Mutations in a minibinder designed against a MalT-like TPR domain

The starting design is a 94-residue minibinder modelled against a largely helical surface of a MalT-like TPR region domain-containing protein from a Candidatus Rokubacteria bacterium. All structures are computed, and each change in binding is a prediction drawn from the modelled interface, not a measurement.

Target: MQPPRSGPFPYAPINRRPTITWPNGARLALWVIPNVETAHARHLLGDIESHPDRFDAESGEAHYRQALALAEPRGMRPLVAHCHLGLGKLYRRTGKREQAQEHLTTAATLYHEMDMRFWLEKAEVEMRYLS

Starting design: DDDFDDNALKVKVDKNGIIYIRVNGQTFTFDINDIDPETEEKIKQLLLSGLKSGVAVLIIEDDDEEDSKYTEEVIELLKKILEKILGELEDEEQ

Here is the predicted structure of the unmutated complex.
Amino acid sequence: MQPPRSGPFPYAPINRRPTITWPNGARLALWVIPNVETAHARHLLGDIESHPDRFDAESGEAHYRQALALAEPRGMRPLVAHCHLGLGKLYRRTGKREQAQEHLTTAATLYHEMDMRFWLEKAEVEMRYLS
Amino acid sequence: DDDFDDNALKVKVDKNGIIYIRVNGQTFTFDINDIDPETEEKIKQLLLSGLKSGVAVLIIEDDDEEDSKYTEEVIELLKKILEKILGELEDEEQ
């Protein structure tokens, strides 16, 4: 009856997740959810490709969206919010105002729900620049 | 501001080409002019350890000084290494 890690339970950072559900086979179960590191790596590549000194909007967007596609079904809500922040900043820089507003609002909503005040402030600053 | 440093990947390069990588609360140093394959592998394992600990964001610090001439090289190095990590992770997921 207890759902797997993608069920109704809130996302926990990877260093806390392996302790909740599995008996001694938990190491195999961790490998059964193998895309956590992949989602984080995709997000970091998005950040790299969004850096002003080597800006590659198309690749950065693709990596953020790939990270988001992995994170959402796995309930990785902090990473989901970070992906939306990254996309929002990227769309603001590339002049796509409506898409930037949608992603930044989503990020701010998620950060607020998770009480991630440092990141909420970052998203709100970005939204002010958009206006 | 510093509340999230323990979970951020921070990279800085100074005017002499020394790379400072902070991950998991520790700082490691490398010389951009002395990156051989063994050193590159060490950096890769360092980044991978951060990914496994839930590193959330990358912060590459720009300095206002002239040491920005190495920043693009550092970005290329990090991209190369992360692409290797991603390829290895996707192979393991088969």
């Amino acid at each position: 009856m207890q759902p797997p890690r993608s069920g109704p339970f809130p996302y926990a950072p990877i260093n806390r997740r392996p302790t909740i559900t599995w008996p001694n086979g938990a190491r195999l179960a961790l490998w059964v959810i193998p895309n956590v590191e992949t989602a984080h790596a995709r997000h970091l590549l998005g950040d790299i490709e969004s850096h002003p000194d080597r800006f590659d909007a198309e690749s950065g967007e693709a990596h953020y969206r790939q990270a988001l596609a992995l994170a959402e079904p796995r309930g990785m809500r902090p990473l989901v919010a970070h992906c939306h922040l990254g996309l929002g900043k990227l769309y603001r820089r590339t002049g796509k105002r409506e898409q930037a507003q949608e992603h930044l609002t989503t990020a701010a909503t998620l950060y607020h729900e998770m009480d991630m005040r440092f990141w909420l402030e970052k998203a709100e600053v970005e939204m002010r620049y958009l206006s | 501001d510093d509340d999230f440093d323990d979970n951020a990947l921070k990279v800085k390069v100074d005017k002499n080409g020394i790379i400072y990588i902070r991950v998991n609360g520790q700082t490691f140093t490398f010389d951009i002019n002395d990156i051989d394959p063994e050193t590159e592998e060490k950096i890769k394992q360092l980044l991978l350890s951060g990914l496994k600990s839930g590193v959330a964001v990358l912060i590459i610090e720009d300095d206002d000084e002239e040491d920005s001439k190495y920043t693009e090289e550092v970005i290329e190095l990090l991209k190369k290494i992360l692409e290797k990590i991603l390829g290895e992770l996707e192979d393991e997921e088969q």

The binder's helix 2 runs along the target from Arg54 to Pro34, mixing nonpolar contacts with salt bridges. Helix 1 lies by target Glu37 and His40, strand 4 and the loop before it cross His43, Asp47 and His82, and the N-terminal loop reaches Phe118 and Trp119.

Trial 1. L89M and E90D alter helix 2, where Leu89 touches target Glu37 and Glu90 forms a salt bridge with Arg42. The variant is a poorer predicted binder. Met89 adds contact with Thr38, but Asp90 has no steady partner. The shorter acid probably cannot reach Arg42, although neither mutation is tested alone.

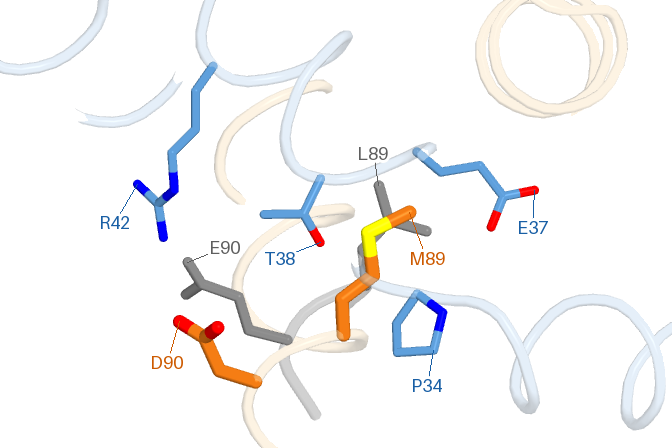
L89M and E90D near target Pro34, Glu37, Thr38 and Arg42, with old side chains gray, new ones orange and target residues blue. Throughout, dashed lines are the polar contacts of just the one model drawn; the text goes by what most predictions agree on, which may be fewer bonds.

Trial 2. I75K replaces a helix 2 isoleucine resting against target His51 and Arg54. It is predicted to weaken binding. Lys75 keeps these neighbours and adds Ile48, but the binder shifts and its Glu76 loses a salt bridge to Arg54. A positive charge beside that arginine is plausibly unwelcome.

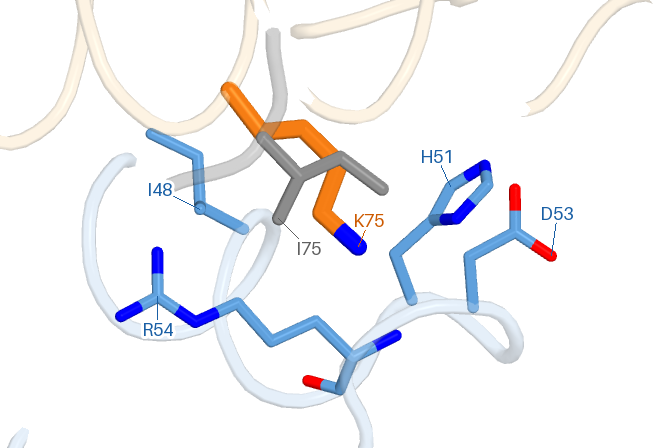
I75K with target Ile48, His51, Asp53 and Arg54.

Trial 3. L9I changes a strand 1 leucine that only grazes target Leu44. The mutation is predicted to be neutral and is not kept. Ile9 makes the same glancing contact, so branching seems to matter little here.

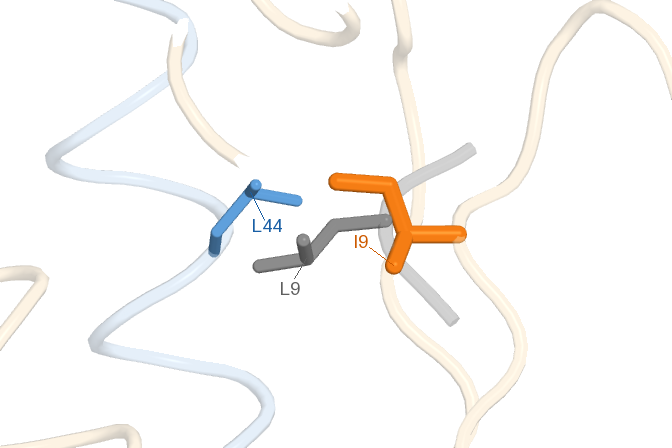
L9I beside target Leu44.

Trial 4. L48R puts arginine in helix 1, where Leu48 has no lasting contact with the target. This is predicted to strengthen binding, and the variant becomes the running best. Arg48 forms a salt bridge with target Glu37, suggesting that a long, basic side chain exploits an acid that leucine could not.

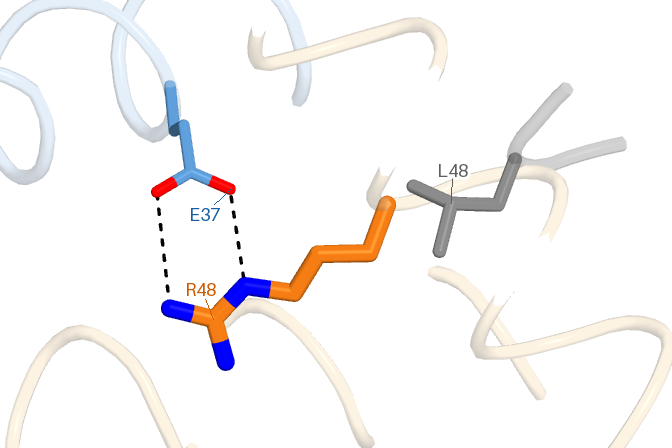
L48R beside target Glu37.

Trial 5. L51K affects the next turn of helix 1, where Leu51 lies against target Glu37, His40 and Ala41. The predicted effect is harmful. Lys51 also pairs with Glu37, but it leaves Ala41 and the binder moves. With Arg48 already serving that acid, another salt bridge probably cannot repay the lost nonpolar fit.

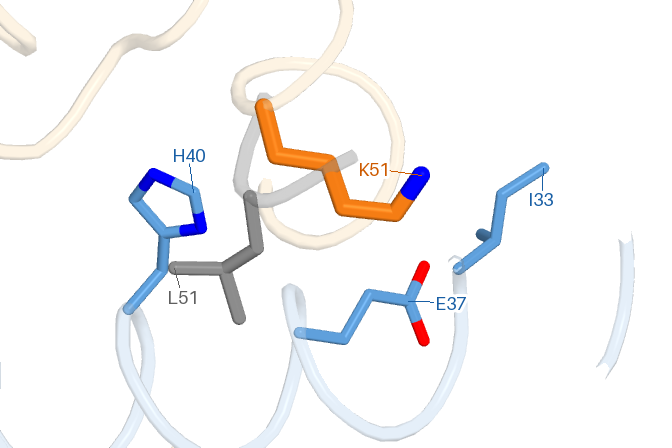
L51K with target Ile33, Glu37 and His40.

Trial 6. I21L changes a strand 2 residue without steady target contact, and E76D shortens the helix 2 glutamate that leans on and pairs with target Arg54. The result is a better predicted binder, and both mutations enter the running best. Leu21 stays off the interface, Asp76 retains the salt bridge, and binder Gly54 and Ala56 gain contact with target His40. The binder may settle more favorably, but credit cannot be given to either mutation.

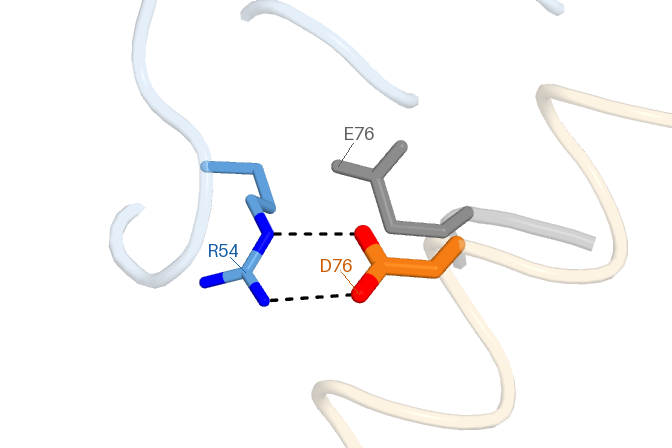
E76D beside target Arg54.

Trial 7. E72P and L86F both fall in helix 2. Glu72 sits by target Asp53 and forms a salt bridge with Arg54, while Leu86 nestles among Thr38, Ala41, Arg42 and Leu45. Together they are predicted to be strongly deleterious. The binder is displaced, and neither new residue holds a target contact. Proline may distort the helix and phenylalanine may be too bulky; either could be responsible.

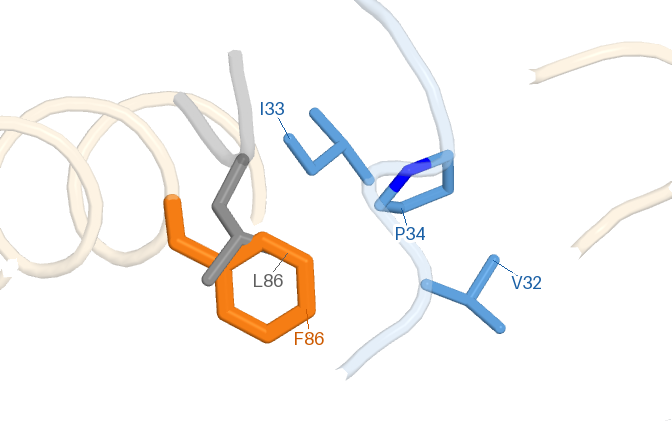
L86F with target Val32, Ile33 and Pro34.

Trial 8. E93N removes a charge at the end of helix 2, where Glu93 touches target Pro34. It is predicted to be harmless, and the running best stands. Asn93 just brushes Pro34 and Asn35, consistent with a peripheral position.

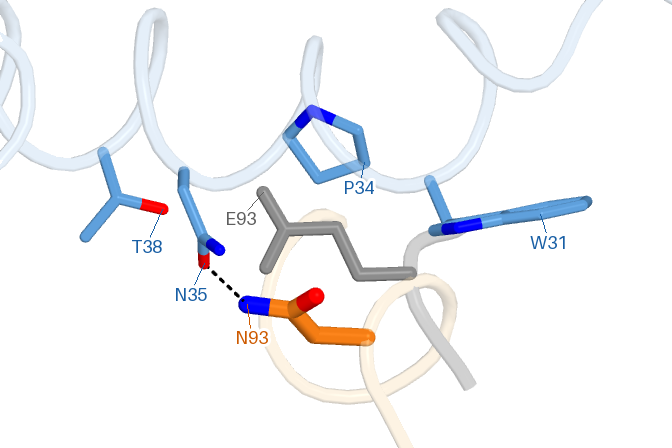
E93N with target Trp31, Pro34, Asn35 and Thr38.

Trial 9. N7S shortens an N-terminal loop residue that has no stable partner on the target. The variant is a far better predicted binder and takes over as the running best. Ser7 lies against target His82 and hydrogen bonds to it, binder Asp5 does likewise with Trp119, and Leu9 closes on Leu44. The small hydroxyl side chain probably lets the loop seat where asparagine did not.

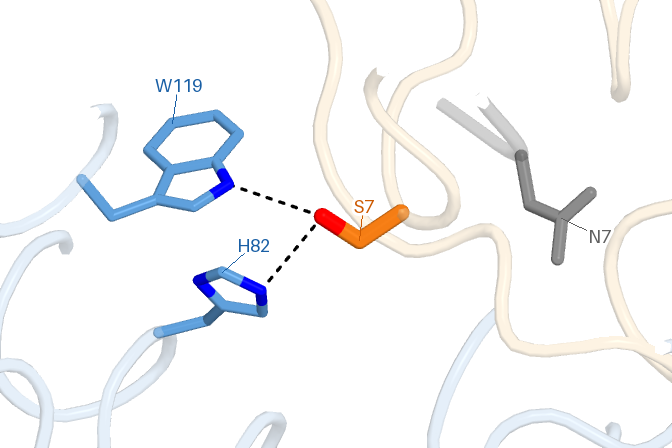
N7S with target His82 and Trp119.

Trial 10. I75L is combined with E93N in helix 2; Ile75 meets target Ile48, His51 and Arg54, and Glu93 meets Pro34. Predicted binding is essentially unchanged, and neither is retained. Both new residues keep those partners, though binder Glu72 loses its salt bridge to Arg54. Unlike lysine, leucine preserves the nonpolar character that position 75 appears to need.

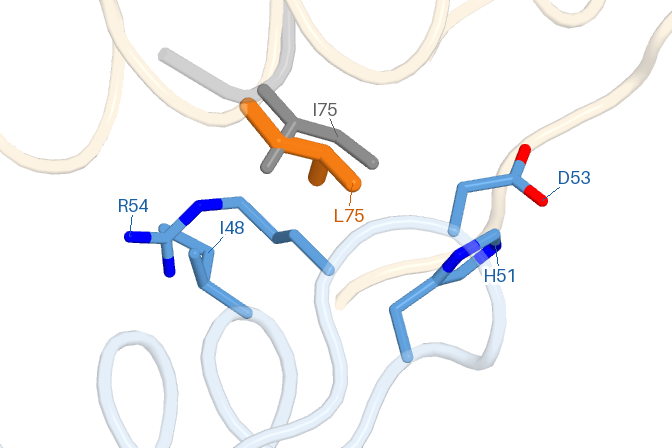
I75L with target Ile48, His51, Asp53 and Arg54.

Trial 11. L89I changes the helix 2 leucine now touching target Pro34, Glu37 and Thr38. The mutation is predicted to be neutral and is set aside. Ile89 gives up only Thr38, a contact that seems dispensable.

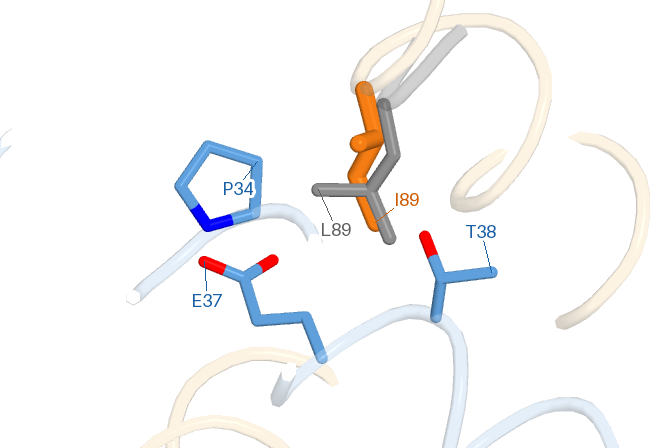
L89I with target Pro34, Glu37 and Thr38.

Trial 12. K52R, at a helix 1 lysine lying against target Glu37, accompanies L89I, again at the leucine by Pro34, Glu37 and Thr38. The pair makes little predicted difference and is not adopted. Ile89 behaves as before, while Arg52 gains a salt bridge to Glu37. That bridge may be redundant beside the one from Arg48.

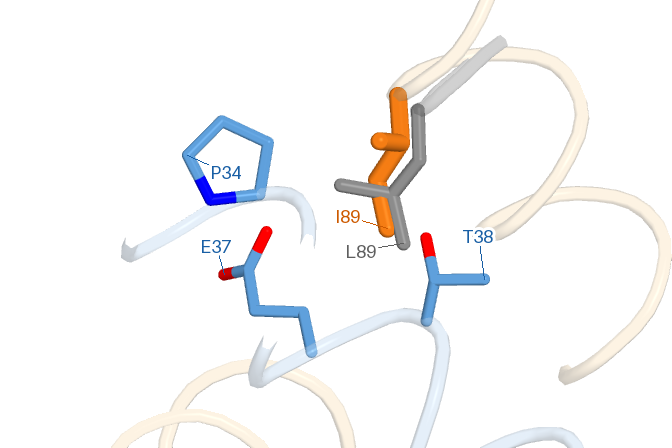
L89I, from the variant that also carries K52R, near target Pro34, Glu37 and Thr38.

Trial 13. V57T introduces a hydroxyl in strand 4, where Val57 contacts target His82 and Trp119. It is predicted to weaken binding. Thr57 keeps Trp119 but loses His82, and binder Ser7 loses its hydrogen bond to that histidine. Since the two side chains are similar in shape, added polarity is the likely cause.

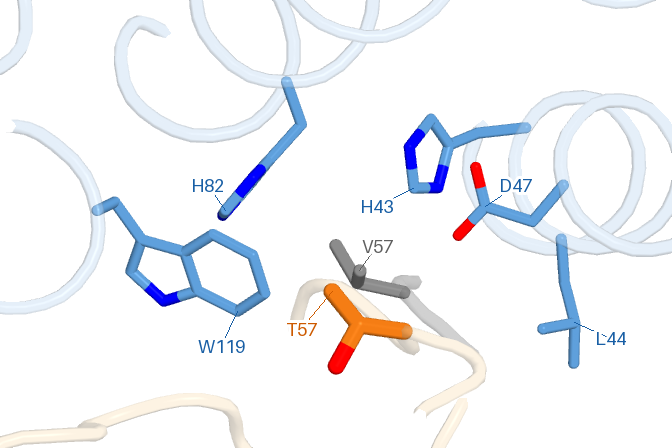
V57T with target His43, Leu44, Asp47, His82 and Trp119.

Trial 14. A56S alters the loop before strand 4, where Ala56 touches target His40 and hydrogen bonds through its backbone to His43 and Leu44. The change is predicted to be harmless but is not kept. Ser56 preserves these interactions, presumably because they depend mostly on the main chain.

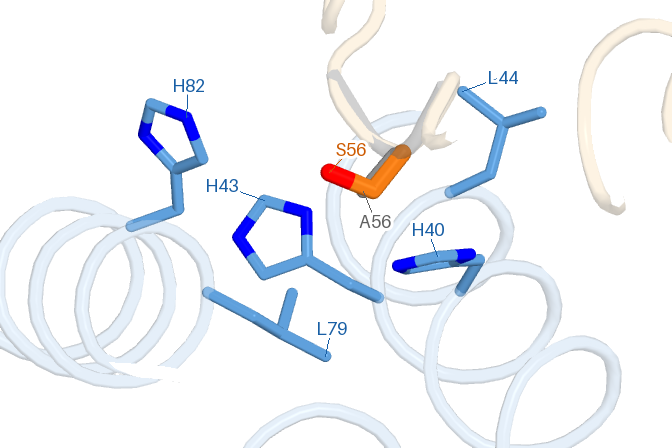
A56S with target His40, His43, Leu44, Leu79 and His82.

Trial 15. S7F replaces the loop serine bonded to target His82, and K79Y replaces a helix 2 lysine that lies along Leu45 and Ile48 and pairs with Glu49. The variant is a much poorer predicted binder. The binder shifts, Phe7 finds no steady partner, and Asp5 leaves target Trp119. Tyr79 contacts Leu45, Ile48, Glu49 and Arg54 but cannot form the salt bridge. An unseated loop and a lost charge pair may both contribute.

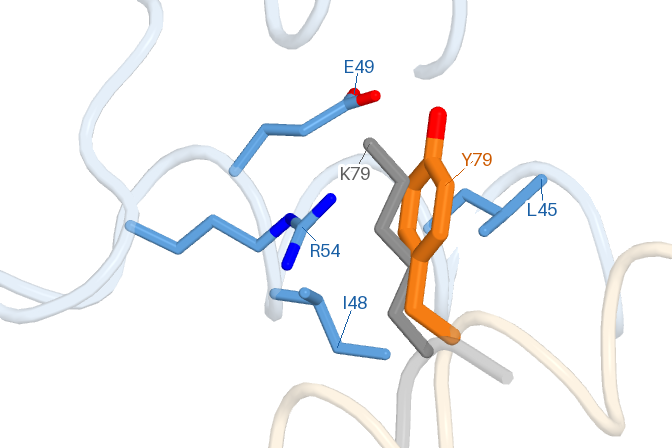
K79Y with target Leu45, Ile48, Glu49 and Arg54.

Trial 16. D3E lengthens an N-terminal loop acid with no consistent target contact. Its predicted effect is neutral, leaving the running best in place. Glu3 also stays clear. Binder Phe4 gains target Phe118 and Trp119 as Asp5 lets go of Trp119, so the two may compensate.

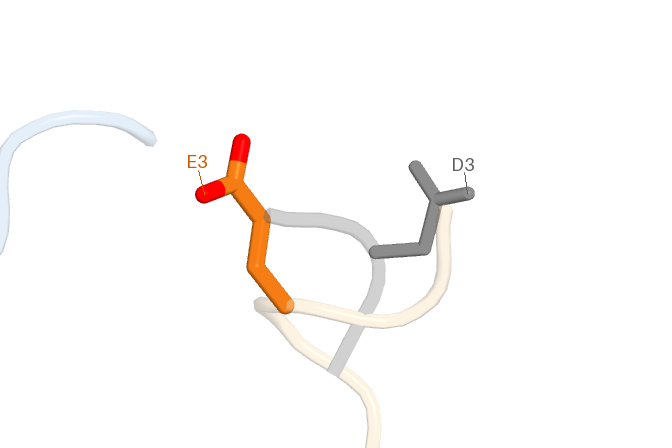
D3E, with no target residue near enough to be drawn.

The best design overall is that of trial 9, carrying N7S, I21L, L48R and E76D. It is a far better predicted binder than the starting design, with a confidently modelled interface.

Final design: DDDFDDSALKVKVDKNGIIYLRVNGQTFTFDINDIDPETEEKIKQLLRSGLKSGVAVLIIEDDDEEDSKYTEEVIDLLKKILEKILGELEDEEQ

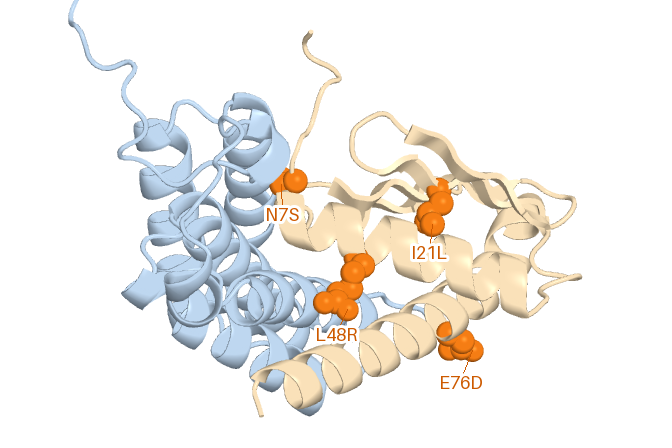
The final complex, with the target pale blue, the binder pale orange and side chains that differ from the start as orange spheres.

Against this target, the predictions favor a small hydrogen-bonding residue at binder position 7 and a nonpolar valine at 57, both meeting target His82. They favor arginine at 48 for target Glu37, while extra salt bridges to that acid bring no gain. Aliphatic side chains suit position 51, by target His40 and Ala41, and position 75, by Ile48 and His51. Ala56 supplies backbone hydrogen bonds and tolerates serine. Helix 2 retains Leu86 and the charge pairs from Asp76 to target Arg54, and from Lys79 to Glu49, though evidence for these comes from paired mutations. Positions 3, 9, 89 and 93 accept modest substitutions. The predictions disfavor lysine at 51 or 75, threonine at 57, and the combinations L89M with E90D, E72P with L86F, and S7F with K79Y.